# Reshaping a nanobody against a four helix bundle

Our target is a four helix bundle protein from a Flavobacteriales bacterium: MPLHFDNVRKAVHAMLNDVVEQGFKHSLEFPNDSESAHKIIENANTSLTDIINFARKDNLMHNADVKQEAFRHTIKQAEKTSLKLLSEIQQMRRHQIMTKHKLKKSDLVTK

Our starting nanobody, numbered sequentially along its chain: QVQLQESGGGLVQAGGSLRVSCAASGRSISNFIVAWFRQAPGKEREFLAAMSTRGDTAYGDSVRGRFTISRDYAKNSVDLQLDGLRPEDTAVYYCAAYDLNRPRSGGDLFAYWGQGTQVTVSS

Co-folded model of the target and the binder:
């Protein structure tokens, strides 16, 4: 199925904007961990800009088969990047939930 | 290129309710992550509630079960229903927005802020 630049741009935006939304959610739910969340948001936005710029250059290719393979590679890179960053957010979230749970139990025991 | 305007603040007695609205002009509010904050004199700005572009919500611990964020497409606004108000809720209430289509970097990610609406709760 042939890919056009607009399909690539929309797919890349969707994947990396999901990271940004999850990073904002973490930053707001856990203010003491907001700096870590903001770094992930920055990485997602930087990756978005870089990947779209490469796709824009790839769109200038004359050979249709080479362009199609470049577009597929770009989508795979965006997917890999988004899954990595989402995994980092989930790890940060699990840590924050566990830390908050431990503090609650410690308070109850000492009282 | 979006402008935010808060409204709905005022004076209310303890136990009362208010609805504050964050109306957007220029662009659809649904394109933004929108958050409500408040700030009382001498205190740090406090997160209250947020709504993602997909409608997911988040709430600050201090407003547990008392505040409800919602989106009003007809008014192009994100509203915060304030129930069970206490004198401690007295503050200027601000809305802020982040545009997913114009990403920012740095410490303050919310690029658009309203001027605030005063909520005063008397005993």

Every structure and every change in binding here comes from a computer model judging predicted interfaces, not from measurement.

## The central helical face and its CDR2 edge

We begin with Y98→W in the binder's CDR3, a mutant predicted to bind far worse than our baseline, the starting design. The tyrosine rests against target V20 and F24 and hydrogen-bonds to N45. With tryptophan, no reliable complex emerges, perhaps because the double ring is too bulky here.

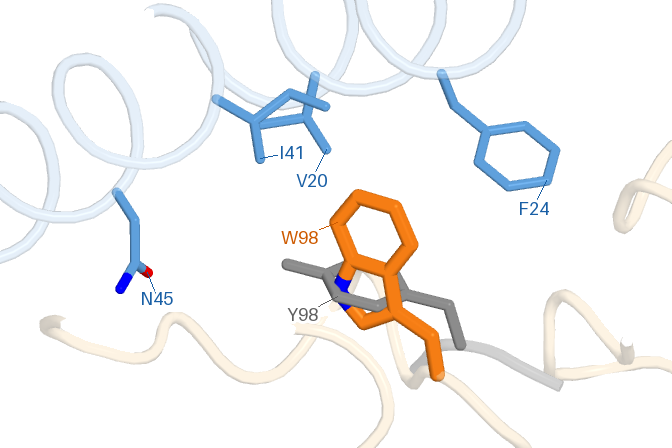
Y98→W beside target V20, F24, I41 and N45, with the old side chain gray, the new one orange and target residues blue. These views use one predicted model apiece and draw its polar contacts as dashes; the text goes by what most predictions agree on, which may be fewer bonds.

Next comes A58→S in CDR2, which scores above the baseline. Alanine only grazes target E29, whereas serine sits against it and hydrogen-bonds to both E29 and K25. A small hydroxyl seems well suited to this charged patch. We carry S58 forward.

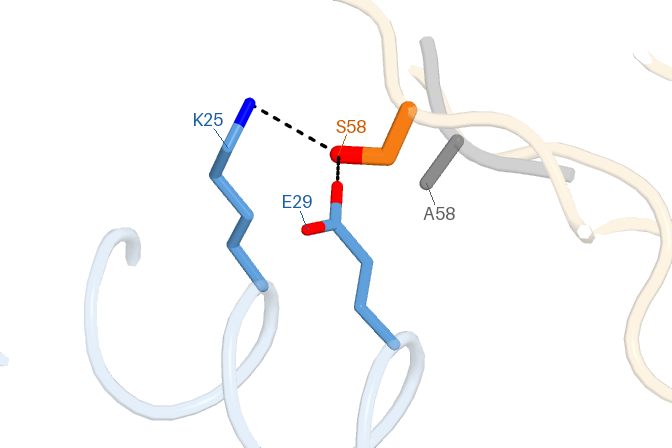
A58→S beside target K25 and E29.

With L100→K + G106→Y, both in CDR3, predicted binding is far worse. L100 lay across target N17, V20 and E21, and G106 made a backbone hydrogen bond to E42. The mutant cannot be placed with confidence. Either a charge near V20 or a ring replacing flexible glycine could be responsible.

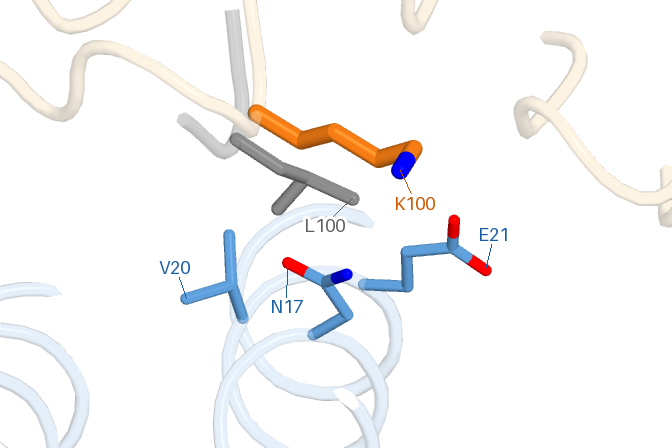
L100→K beside target N17, V20 and E21.

R54→K + Y98→H, spanning CDR2 and CDR3, is predicted to bind better. Arginine formed salt bridges with target D18 and E21; lysine keeps only the one to D18. Histidine still meets F24 but gives up V20 and N45. These losses don't explain the gain, and neither swap can claim it alone. Both join the baseline.

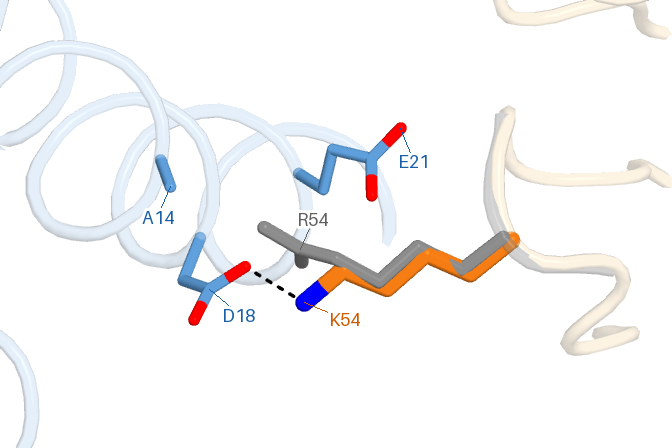
R54→K beside target A14, D18 and E21.

## CDR1 and CDR3 around target F24

Now take I33→L + L109→Y, in CDR1 and CDR3, which scores far below the baseline. At binder position 33, leucine keeps target F24 but loses E21. Y109 retains the contacts with F24 and H38, reaches S27, and hydrogen-bonds to S27 and H38. Meanwhile, binder L100 leaves N17 and V20, so the new bonds may come at the expense of fit elsewhere.

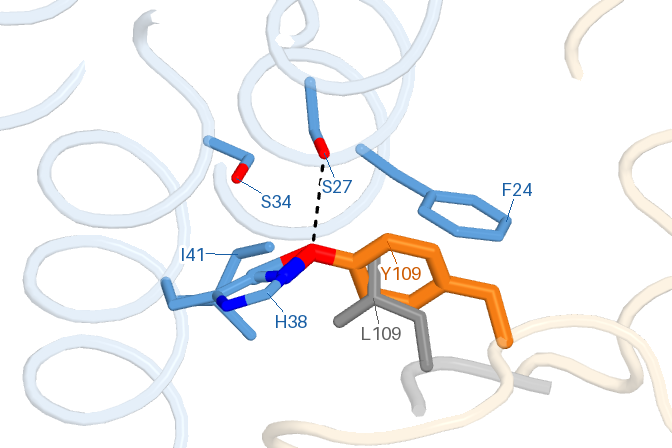
L109→Y beside target F24, S27, S34, H38 and I41.

The mutant I33→L + N101→D is predicted to bind far worse. L33 touches target E21 and F24 just as isoleucine did, and CDR3 position 101 has no lasting partner before or after. The losses are farther away: binder framework residue F37 leaves L28, and S58 lets go of E29. That suggests a shift in how the nanobody sits.

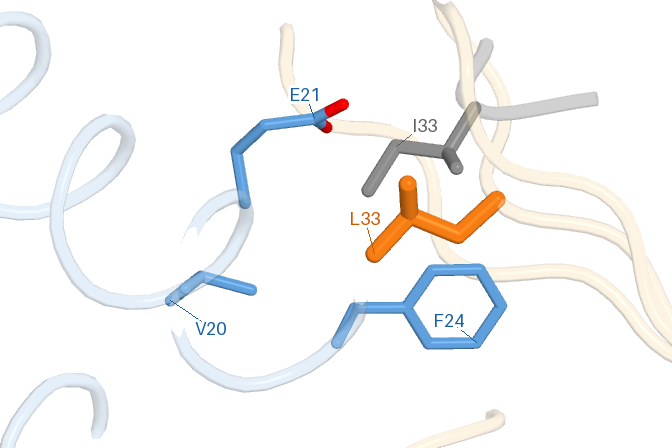
I33→L beside target V20, E21 and F24.

What about L109→Y alone? It lands far below the baseline. Tyrosine keeps leucine's contacts with target F24 and H38 and adds a hydrogen bond to H38, but its binder neighbor F110 loses F24. The larger ring plausibly disturbs a hydrophobic cluster that matters more than the added bond.

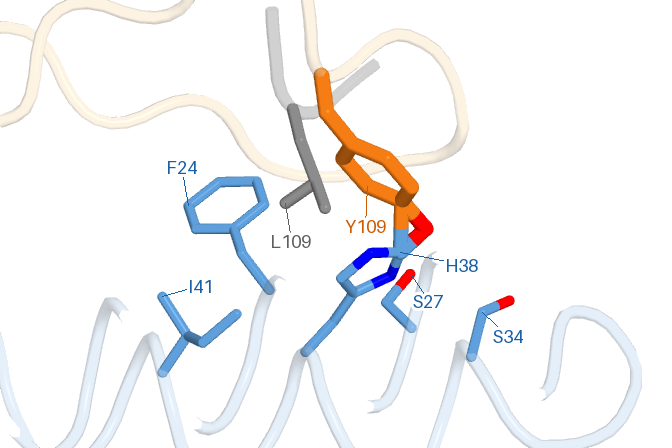
L109→Y beside target F24, S27, H38 and I41.

On its own, I33→L is predicted to bind far worse. Leucine holds target F24 but drops E21, while binder L100 loses N17 and P103 loses N45. The two side chains are isomers, so shape is the likely issue: isoleucine branches closer to the backbone and may support the neighboring CDR3 better.

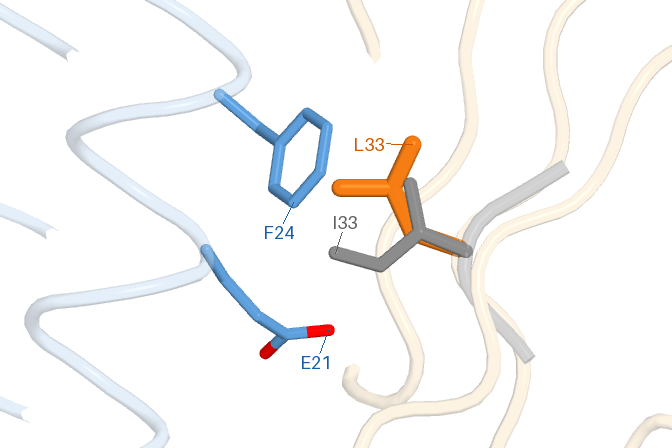
I33→L beside target E21 and F24.

Combining N101→D + L109→Y gives a mutant that scores far below the baseline. N101 had no regular partner, and L109 lay against target F24 and H38. The new binding mode is too uncertain to read, though we know the tyrosine is costly even by itself.

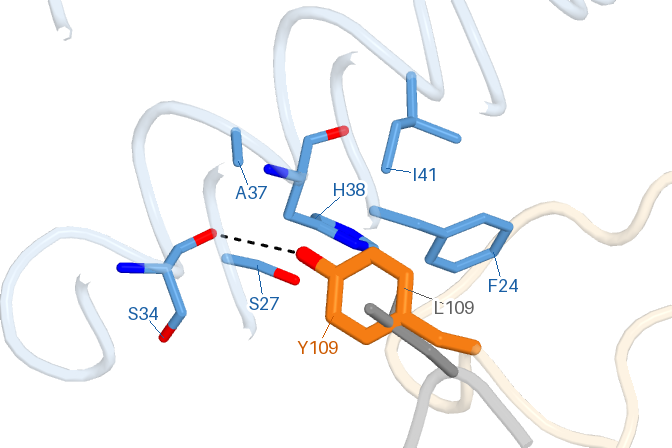
L109→Y beside target F24, S27, S34, A37, H38 and I41.

For N101→D alone, predicted binding is worse. Neither side chain holds a steady contact with the target, so the contacts offer no explanation. An effect on the loop's own shape is possible.

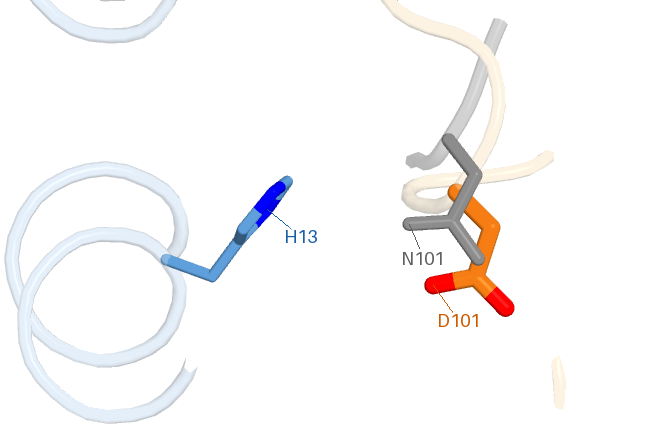
N101→D near target H13.

## CDR2 and the charged patch

K54→R + S58→Y is predicted to bind far worse. In the baseline, K54 pairs with target D18 and S58 hydrogen-bonds to E29; for the mutant, the model settles on no dependable arrangement. Arginine was accommodated in earlier designs, which makes the bulky tyrosine the likelier cause, though this pair cannot prove it.

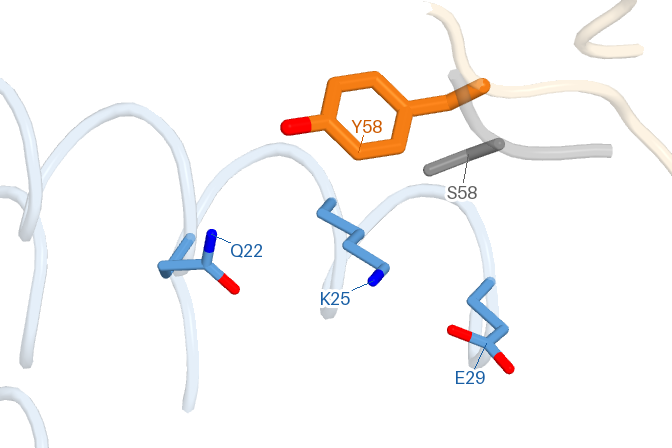
S58→Y beside target Q22, K25 and E29.

Reversing an earlier swap, S58→A scores far below the baseline. Alanine still nestles against target K25 and E29, but it cannot make serine's hydrogen bond to E29. Having compared these residues in both directions, we have good reason to think the hydroxyl matters.

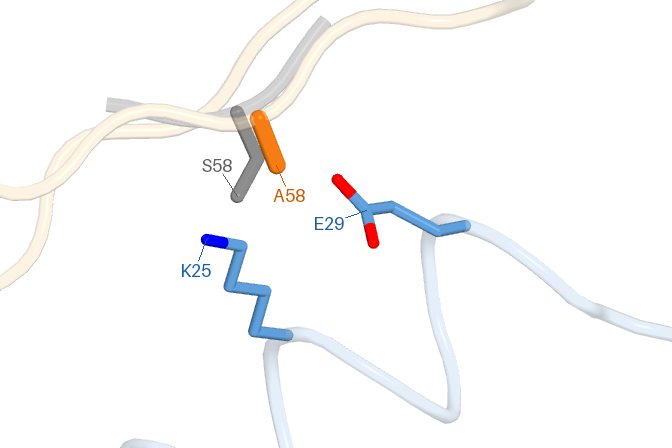
S58→A beside target K25 and E29.

One position along, Y59→G is predicted to bind far worse. Tyrosine only brushes target E29, and glycine makes no lasting contact. Yet binder S58 now loses its hold on E29, hydrogen bond included. Y59 probably helps by keeping its neighbor in position.

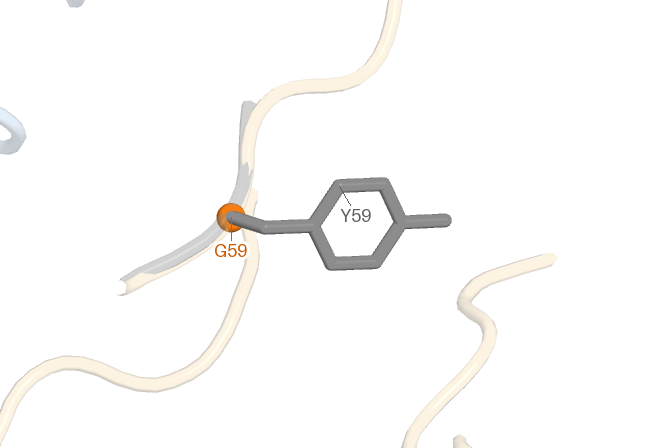
The binder's Y59→G swap, with no target residue near enough to draw.

## CDR3 along the helices

With H98→L, the mutant falls far below the baseline in score. Histidine lies against target F24, while leucine yields no trustworthy complex. Since both histidine and tyrosine are accommodated here and tryptophan is not, the site may favor a single flat ring with a polar group.

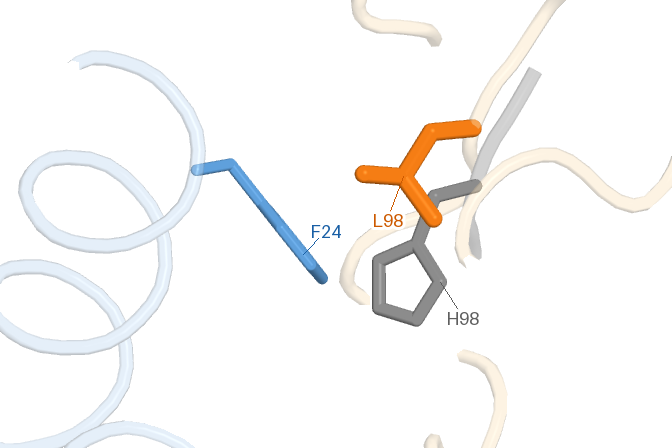
H98→L beside target F24.

G107→L is predicted to bind better. Glycine hardly reaches target H38, whereas leucine settles against it, and binder L109 gains a contact with L28. The added side chain appears to fill unused space beside the hydrophobic cluster. L107 enters the baseline.

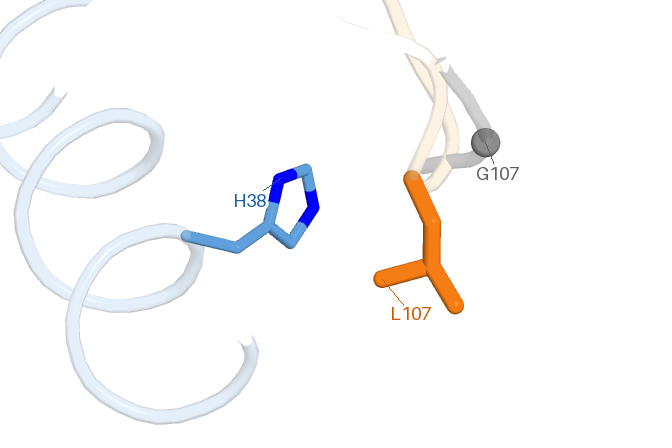
G107→L beside target H38.

The swap L109→I scores far below this baseline. Leucine spans target F24 and L28, but isoleucine reaches only F24. Binder F110 also loses F24, and T57 and S58 lose their hydrogen bonds to K25. As with tyrosine, a changed shape here seems to unsettle other contacts.

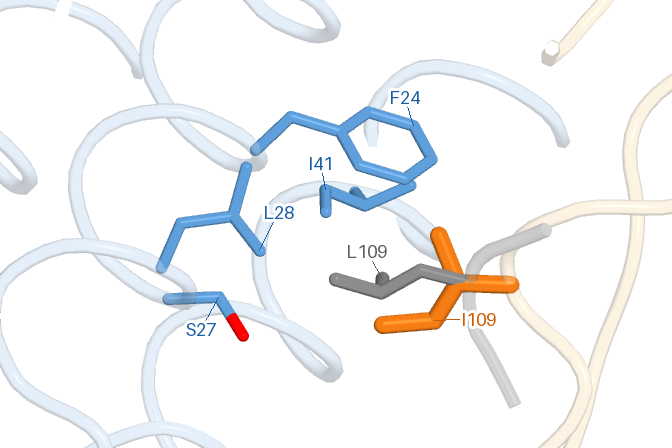
L109→I beside target F24, S27, L28 and I41.

For N101→S, the prediction is worse binding. Asparagine skims target H13, and serine has no steady partner. Binder T57 and S58 lose their bonds to K25, and L109 loses L28. With both aspartate and serine scoring lower, asparagine's role may be indirect, perhaps in shaping CDR3.

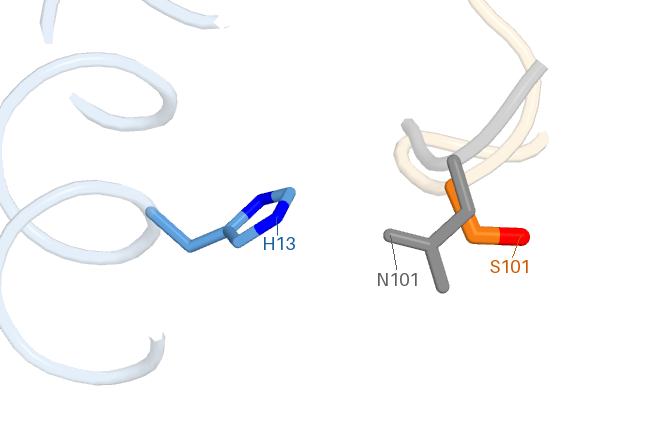
N101→S near target H13.

Restoring tyrosine with H98→Y gives a mutant that scores below the baseline. It keeps target F24 and recovers both V20 and the hydrogen bond to N45, but binder L107 loses H38 and L109 loses L28. In this setting, the smaller histidine seems to let the rest of the loop sit better.

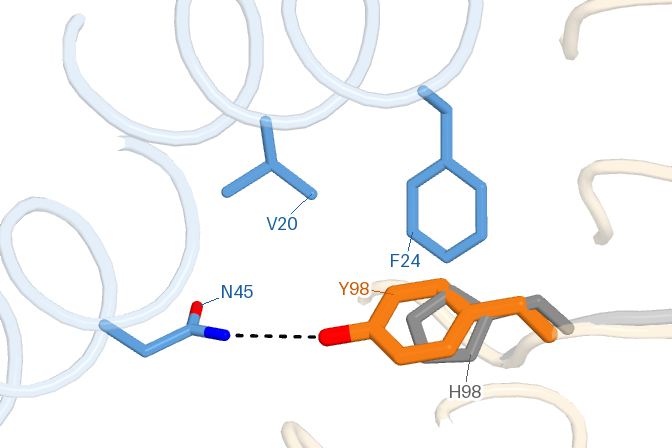
H98→Y beside target V20, F24 and N45.

## The interface as a whole

The best design carries R54→K + A58→S + Y98→H + G107→L. Its interface is modelled with confidence, and it is predicted to bind far better than the starting nanobody.

Its sequence is: QVQLQESGGGLVQAGGSLRVSCAASGRSISNFIVAWFRQAPGKEREFLAAMSTKGDTSYGDSVRGRFTISRDYAKNSVDLQLDGLRPEDTAVYYCAAHDLNRPRSGLDLFAYWGQGTQVTVSS

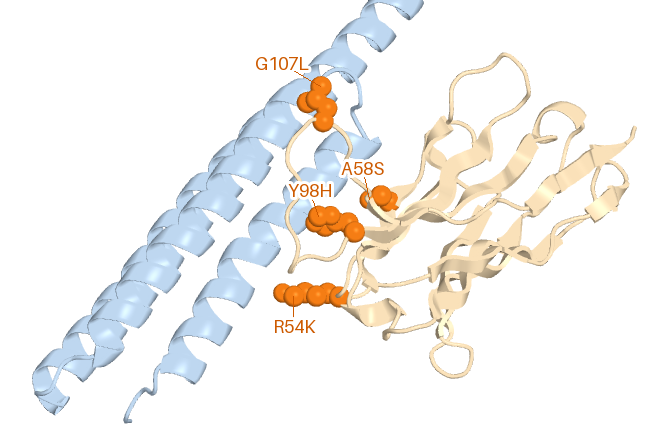
The final complex, with the target pale blue, the binder pale orange and side chains that differ from the start as orange spheres.

So what does this target want? The predictions favor a closely fitted, largely hydrophobic center. Binder I33, H98, L109 and F110 surround target F24, while F37, F47, L109 and F110 cover L28. Shape matters here: the preferred residues are isoleucine at 33, a compact polar ring at 98 and leucine at 109. Farther out, binder L100 lies across target N17, V20 and E21, P103 meets N45, and a leucine at 107 reaches H38.

Around that center, the predictions favor polar partners for the target's charges. Binder K54 pairs with target D18, D56 with K25 and D61 with K100. T53 hydrogen-bonds to E21, the backbone of T57 to K25, and the small hydroxyl of S58 to K25 and E29. Several of these positions were never varied, so their roles rest on the modelled structure alone.

The predictions argue against tryptophan or leucine at binder position 98, tyrosine or isoleucine at 109, leucine at 33 and removing the hydroxyl at 58. They also favor keeping Y59 and N101, although both hardly touch the target. Above all, they disfavor gaining a local hydrogen bond at the cost of the fit around target F24 and L28.